# Designing an antibody Fv against a nucleotidyltransferase domain

The target is a polymerase beta nucleotidyltransferase domain-containing protein from an unclassified Candidatus Margulisiibacteriota bacterium, possibly just one domain of it. The site spans helices, strands and loops, and mixes nonpolar side chains with charged ones.

Target sequence: MNLETIKIMVKALSNEQIKAKVIDIIKKYCPECQLILIGSRARGDSNPRSDFDFVIKKNSIRPITKSIIKEEADALPTLKIIEIIDYNDLDEMFKKNVDSEGIVLYANTTSDPA

Starting Fv: VH: QVQLKQSDAELVKPGASVKISCKASGYISSFSYVHWVKQKPEQGLDWIGYIRPYSGSTKYNEKFKDKVTLTADKSSSTASMHLNSLTSEDSAVYFCKRTDMKFRYWGQGTTLTVSS VL: DILMTQSHKFMSTSVGDRVSITCKASQDVGKAVAWYQQKPGRSPKVLIYSASKRYTGVPDRFTGSGSGTDFTLTISNVQSEDLTDYFCQQYNNYPFTFGVGTKLELK

Co-folded model of the target and the binder:
């Protein structure tokens, strides 16, 4: 029995549970970040796939903070691929896409009183 | 390993139409773009347009709007460029380029020769 | 259309040198600029996007800088394989447009 089969038997998280868990991770390690969900990728051939693409948005995010968030997301009991992307690393075209098409899942409104 | 494979070189007569394909071997996400670029010998690069394969959304350079139609098939991860009413001015190397959140790479190019 | 001007079609350098290739946009394009390397008979290769962000696998001797209208690709410690063509591109405004290229040659 391989690792993927064992994960299925332990009861993998639902899509809504994955979103909730990622929100909790952001609240813990980057409470001032916005968390934005962007569309899922279509499956191709042999390359790895992400079923969830999340963008974290803050003016600057320390590399260690990003590493912890990525590690916590990778540890979730799911076979789905979870990608965590720093908004500041995005190409200008994709920043426009995120801003126009993304779904904000979490934002700390007290960090921007304007 | 090849991440974008384009169809083979084409030799066609003036007035004909041609289809150039571009197959991705990796992920196609809802934010993926496939751009098309024309390069003539000793000339610069011309951006033709893009297609977002997931939605089918397109954008064309007005210079090519009446020459080119872009299509995509998500199930085969293939984008295609259709060129119509070919003339010698259409002889060039045509590249597809994939751009998404993680990947930015070019296909190997497809040489189109329009000869009477 | 936004004109992307690379003022030098050819630049001479030596292995080990530092060289800067410039690109000027006819209008403000923010940071929406990419740099490509193209070897003869080959497809372009992405070096830099968002003006200064190095693409995965690109050696750190390649550095992009600039914003607005003035952009620079700097190659430190030039290697023999770097003696080829370089293009800038803006992708802020449609149609997206390329510079005509700069060929880096051995002095």
């Amino acid at each position: 029995m391989n690792l993927e089969t064992i994960k299925i038997m332990v009861k993998a998280l639902s899509n809504e549970q994955i979103k909730a868990k990622v929100i909790d991770i952001i609240k813990k390690y980057c409470p001032e970040c916005q968390l934005i969900l962007i569309g899922s990728r279509a499956r191709g051939d042999s390359n790895p796939r992400s079923d969830f693409d999340f963008v974290i948005k803050k003016n600057s995010i320390r590399p260690i903070t990003k590493s912890i968030i990525k590690e916590e997301a990778d540890a979730l009991p799911t076979l789905k691929i979870i990608e965590i992307i720093d908004y500041n690393d995005l190409d200008e075209m994709f920043k426009k896409n995120v801003d126009s098409e993304g779904i904000v899942l979490y934002a700390n409104t007290t960090s921007d009183p304007a | 390993q090849v991440q974008l494979k384009q169809s083979d070189a084409e030799l066609v007569k003036p007035g004909a139409s041609v289809k150039i394909s571009c197959k991705a071997s990796g992920y196609i996400s809802s934010f993926s773009y496939v751009h098309w670029v024309k390069q003539k010998p000793e000339q610069g690069l011309d951006w033709i347009g893009y297609i977002r394969p997931y939605s089918g959304s397109t954008k064309y350079n007005e210079k090519f709007k009446d020459k080119v139609t872009l299509t995509a098939d998500k199930s085969s991860s293939t984008a295609s460029m259709h060129l119509n009413s070919l003339t010698s001015e259409d002889s060039a190397v045509y590249f597809c380029k994939r751009t998404d959140m993680k990947f930015r790479y070019w296909g190997q190019g497809t040489t189109l020769t329009v000869s009477s | 259309d936004i004109l992307m001007t690379q003022s030098h079609k050819f630049m001479s350098t030596s292995v080990g040198d530092r060289v800067s290739i410039t690109c000027k946009a006819s209008q403000d394009v923010g940071k929406a600029v990419a740099w490509y390397q193209q070897k003869p008979g080959r497809s372009p290769k992405v070096l830099i996007y968002s003006a200064s962000k190095r693409y995965t696998g690109v050696p750190d001797r390649f550095t992009g800088s600039g914003s607005g209208t003035d952009f620079t690709l700097t190659i430190s410690n030039v290697q023999s394989e770097d003696l080829t063509d370089y293009f800038c591109q803006q992708y802020n405004n449609y149609p997206f447009t390329f510079g005509v290229g700069t060929k880096l040659e051995l002095k």

Numbering runs sequentially along each chain, and binder residues are marked heavy or light. All structures and outcomes here are model predictions, untested by experiment.

## Around target M93 and F94

In round 1, swapping in heavy F31P with light V33L/Y91K is predicted to give a stronger binder than the start. The starting Fv has no reliable placement on the target, whereas this variant settles with heavy P31 against target I38, G39 and F94. Proline's compact, nonpolar ring plausibly suits that surface. Light K91 only grazes target D91, and light L33 makes no lasting contact. No single mutation can take the credit, and all three are carried forward.

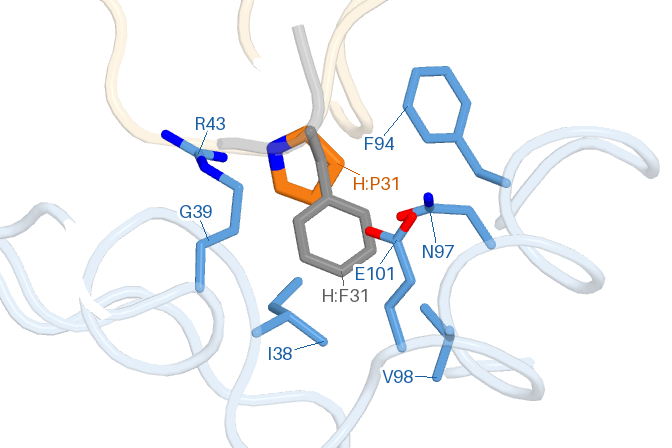
Heavy F31P near target I38, G39 and F94, with the old side chain gray, the new one orange and target residues blue. Only one of the repeated predictions is pictured each time, with dashes for its possible hydrogen bonds; only those that persist from model to model count as bonds in the text.

Round 2 tries heavy S32L/D100K with light Y49S, which in the model makes the Fv stick far less tightly than the best design so far. Heavy S32 and D100 only brush target F94, while light Y49, a framework residue, hydrogen-bonds to the backbone of target D89. Serine may be too short to keep that bond, but the variant cannot be placed reliably and the cause stays open.

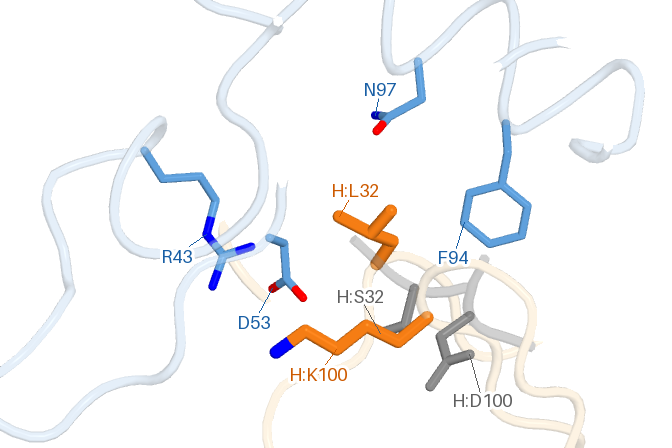
Heavy S32L/D100K laid onto the earlier pose, near target R43, D53, F94 and N97.

The light F96M variant of round 3 is expected to bind far less tightly than the best design so far. Light F96, in CDR-L3, rests against target M93, and with methionine there the Fv loses its defined pose. Both side chains are nonpolar, so the flat, rigid ring is probably what matters.

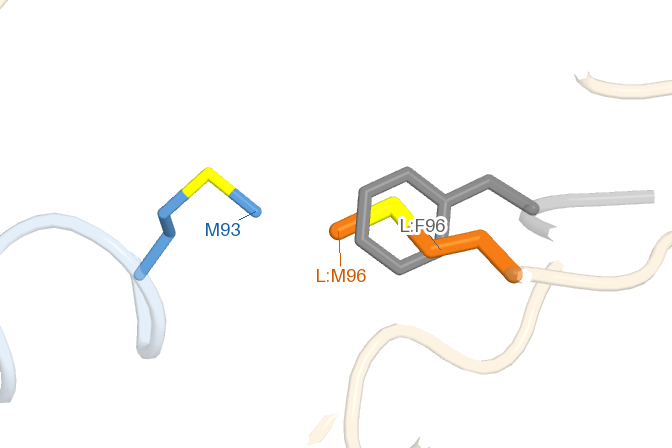
Light F96M beside target M93.

## CDR-H1 and its neighbors

In round 4, introducing heavy S29F/Y33F with light K31R leaves a much weaker predicted binder, with no clear pose. Beforehand, heavy S29 forms a backbone-to-backbone hydrogen bond with target S40, heavy Y33 lies against target M93 and F94, and light K31 skims target E92. A bulky ring at heavy 29 might crowd the backbone pairing, though either other mutation could be responsible.

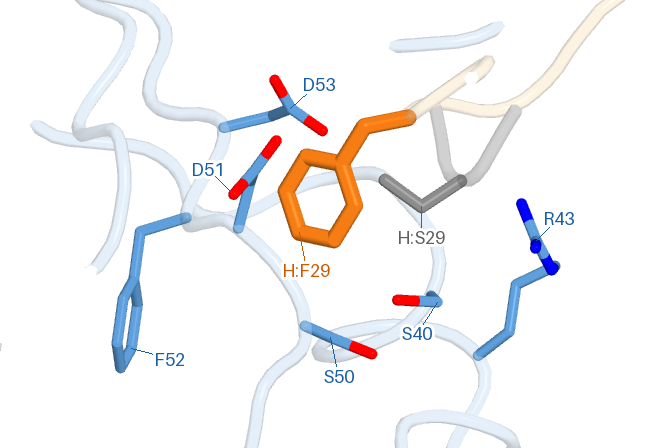
Heavy S29F laid onto the earlier pose, near target S40, R43 and D51.

Round 5 brings heavy Y27R/P31F/S32G, and the modelled Fv sticks about as well as before. Heavy Y27 hardly reaches target S50, whereas R27 forms a salt bridge with target D51 and leans on I81. Heavy F31 keeps the packing on target I38 and F94 but not G39, and G32 brushes F94 as serine did. The pose shifts, bringing light Y49 against target D91 and light K91 into a salt bridge with it. The new contacts yield no net gain, and the mutations are not kept. Proline at heavy 31 appears replaceable in this context.

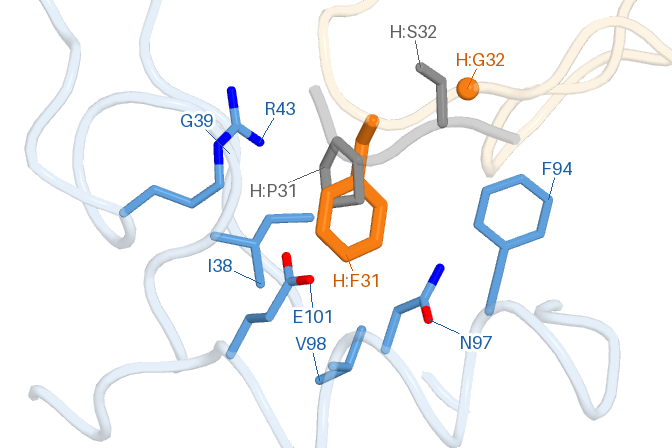
Heavy P31F/S32G near target I38, G39 and F94.

The round 6 variant, heavy S29R/Y50K with light K91R, is predicted to bind far less tightly and has no dependable pose. It alters the residue paired with target S40, removes the heavy Y50 ring from target M93, and changes the lysine that grazes target D91. Lysine seems a poor partner for methionine, and arginine at heavy 29 could repel target R43, but the effects cannot be separated.

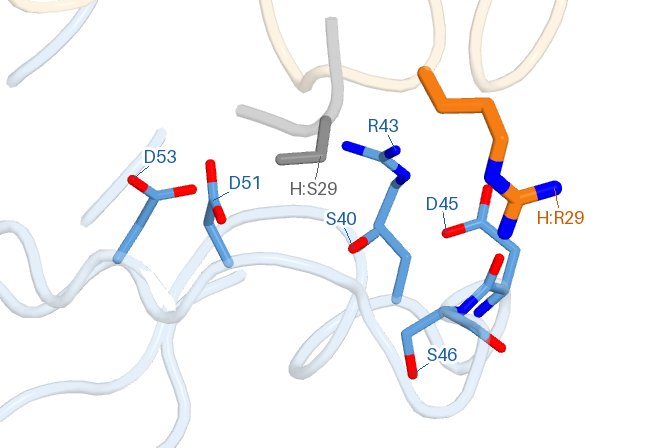
Heavy S29R laid onto the earlier pose, near target S40, R43 and D51.

In round 7, swapping in heavy Y33K leaves a roughly equal binder by prediction. Tyrosine covers target M93 and F94, while lysine finds no stable partner. The Fv shifts, so that heavy Y27 meets target M93, heavy P31 meets L90, and light K91 makes a backbone hydrogen bond with N47. This rearrangement may offset the lost packing. The best design so far keeps heavy Y33.

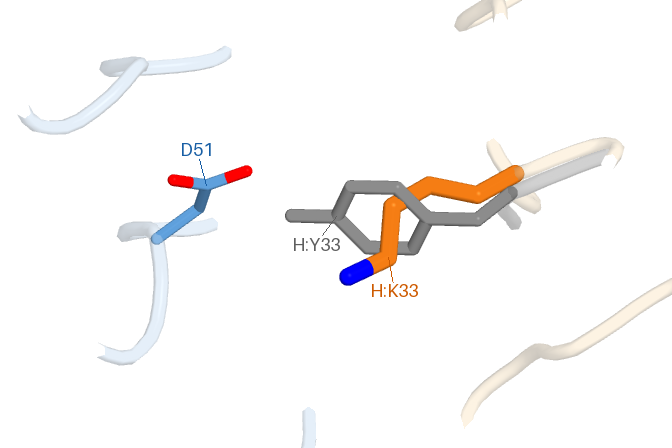
Heavy Y33K near target D51, with the old binder laid onto the new pose.

## CDR-H3

Round 8 tests heavy F103H, which makes the computed binding tighter. Neither side chain touches the target consistently. The change appears elsewhere, as heavy Y33 now packs against target N97 and hydrogen-bonds to it. The smaller, more polar histidine may act indirectly by adjusting how the loops sit. It is carried forward.

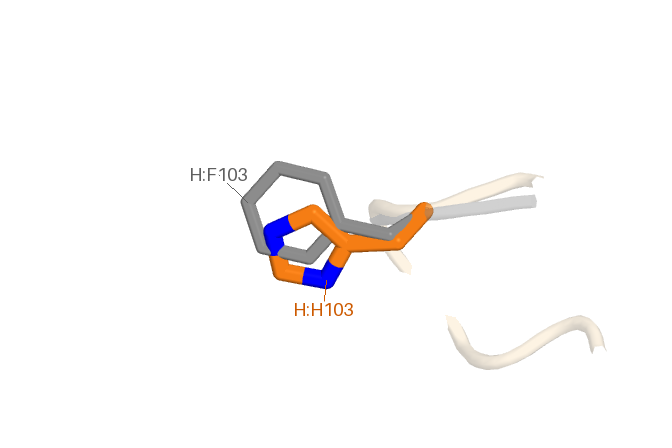
Heavy F103H, with no target residue close enough to draw.

The heavy D100L variant of round 9 should, by the model, bind far less tightly than the best design so far. Aspartate only brushes target F94, and leucine might seem a better neighbor for that ring, yet the pose is lost. The contacts do not explain this. Heavy D100 may help shape CDR-H3.

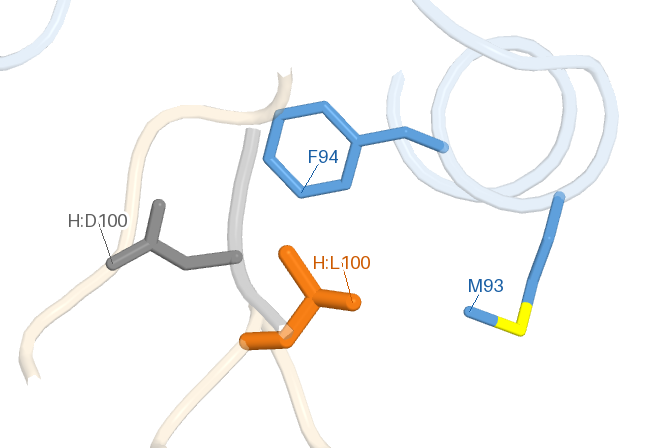
Heavy D100L near target M93 and F94.

In round 10, substituting heavy S30H/M101L with light S50H gives a much weaker predicted binder that no longer docks convincingly. Heavy S30 hydrogen-bonds to target R43, and light S50 lightly touches target L90 and D91. Heavy M101 nestles among target I38, D53, I85, L90 and F94. Branched leucine may fit this mostly nonpolar hollow less well than flexible methionine, although either histidine could also be at fault.

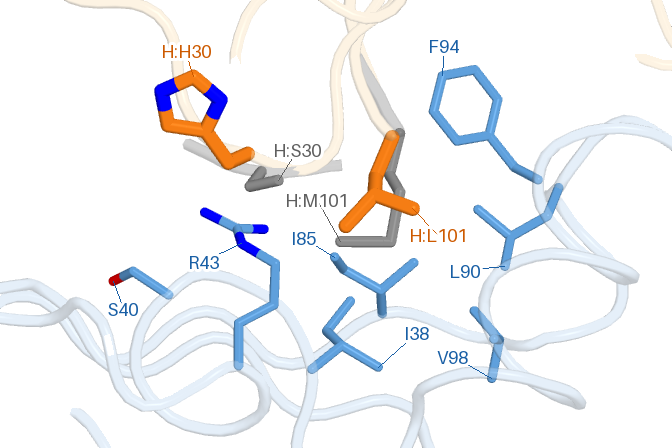
Heavy S30H/M101L near target I38, R43, I85, L90 and F94.

## The rim of the site

Round 11 introduces heavy S55E, and the Fv is predicted to stick more tightly. Serine at this CDR-H2 position has no regular partner, but the longer, negatively charged glutamate forms a salt bridge with target R43. That attraction apparently outweighs the like charge of nearby target E101. The mutation joins the best design so far.

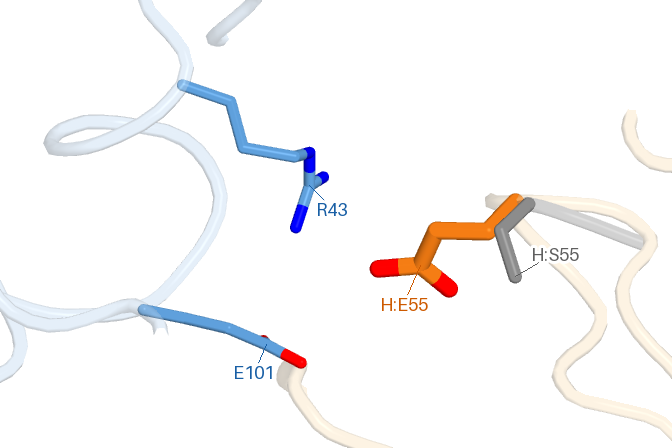
Heavy S55E with target R43 and E101.

The round 12 variant, heavy D100E/R104N with light Y49F, is expected to bind far less tightly. Heavy E100 brushes target F94 much as aspartate does. Heavy N104 loses the salt bridge that arginine makes with target D91. Light F49 lies against target D89 and D91 but, lacking a hydroxyl, gives up the hydrogen bond to the D89 backbone. These lost polar links are plausible causes, though neither is isolated here.

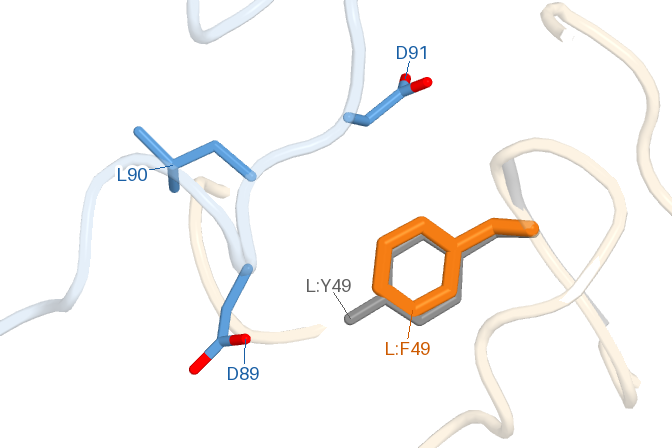
Light Y49F near target D89, L90 and D91.

In round 13, swapping in light Y49R leaves a weaker binder in the model. Arginine retains the hydrogen bond to the backbone of target D89 and adds a salt bridge with D91. Across the interface, however, heavy E55 loses its salt bridge with target R43. The local gain seems to come at a distant cost, so tyrosine stays.

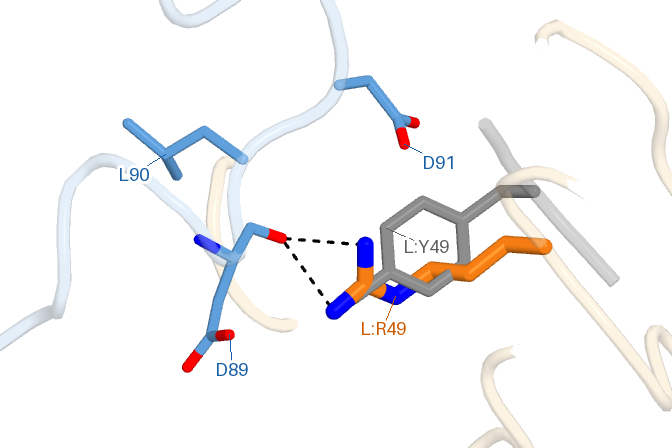
Light Y49R near target D89, L90 and D91.

Round 14 tries heavy Y50P, which makes the predicted binding far looser and leaves no credible pose. Proline removes the aromatic ring that lies against target M93, and it may also distort the start of CDR-H2. Together with round 3, this suggests that target M93 favors aromatic neighbors.

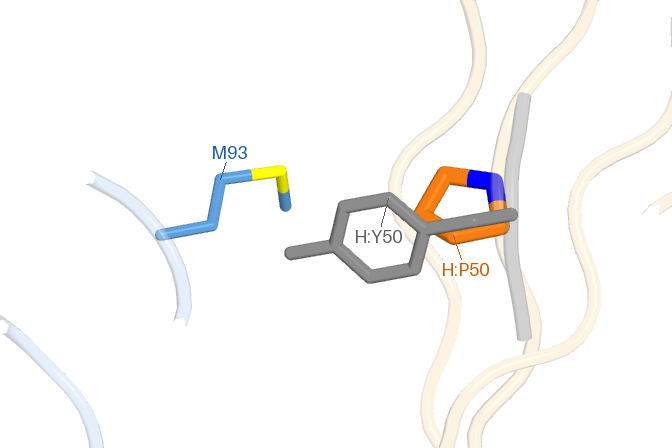
Heavy Y50P laid onto the earlier pose, beside target M93.

The heavy Y27A variant of round 15 is expected to bind about as well as the best design so far. Tyrosine only skims target D51, and alanine makes no lasting contact, so the ring probably contributes little. The mutation is not retained.

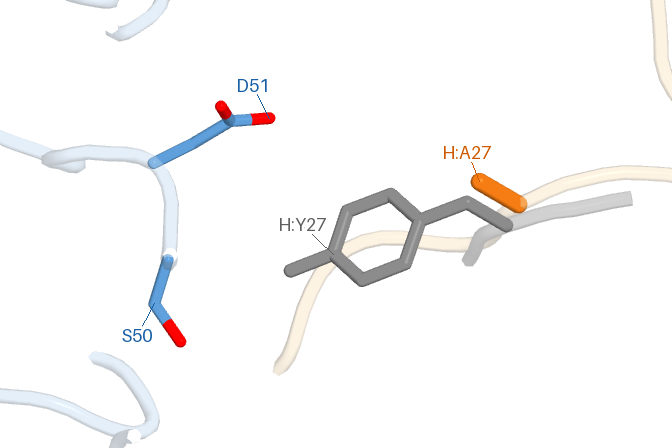
Heavy Y27A near target S50 and D51.

## The whole interface

The best design overall comes from round 11 and carries heavy F31P/S55E/F103H with light V33L/Y91K. It is predicted to bind far better than the start, though confidence in the modelled interface is only moderate.

Final Fv: VH: QVQLKQSDAELVKPGASVKISCKASGYISSPSYVHWVKQKPEQGLDWIGYIRPYEGSTKYNEKFKDKVTLTADKSSSTASMHLNSLTSEDSAVYFCKRTDMKHRYWGQGTTLTVSS VL: DILMTQSHKFMSTSVGDRVSITCKASQDVGKALAWYQQKPGRSPKVLIYSASKRYTGVPDRFTGSGSGTDFTLTISNVQSEDLTDYFCQQKNNYPFTFGVGTKLELK

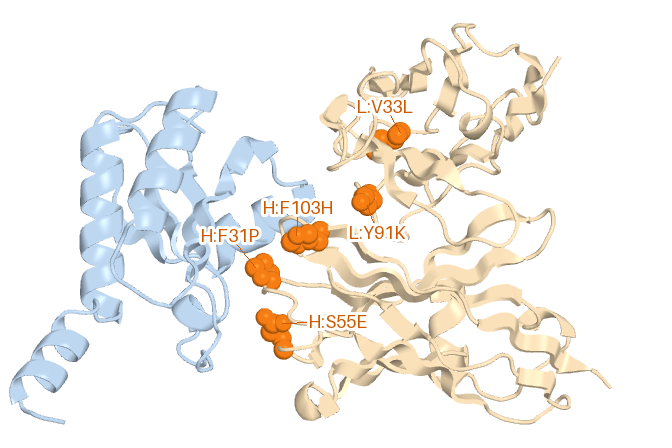
The final complex, with the target pale blue, the binder pale orange and side chains that differ from the start as orange spheres.

The predictions favor a nonpolar center. Heavy M101 reaches among target I38, I85, L90 and F94, with heavy P31 and T99 also against F94. Rings surround target M93: heavy Y33, H35 and Y50, and light F96. Of these, heavy Y50 and light F96 each prove sensitive to a lone mutation.

Around that center, the predictions favor complementary charges and hydrogen bonds. Target R43 pairs with acidic heavy E55, helped by heavy S30 and Y54. Basic heavy R52, K102 and R104 meet target E101, E83 and D91, respectively. Heavy Y33 hydrogen-bonds to target N97, and light Y49 and K53 to the backbones of target D89 and N88. Several of these pairings are never varied alone, so their individual worth is uncertain.

The models prefer histidine to phenylalanine at heavy 103 and tolerate change at heavy 27. They argue against replacing heavy Y50, heavy D100 or light F96 and, less directly, against bulk at heavy 29 or changes to heavy M101 and R104. They favor an added salt bridge only where the rest of the interface holds.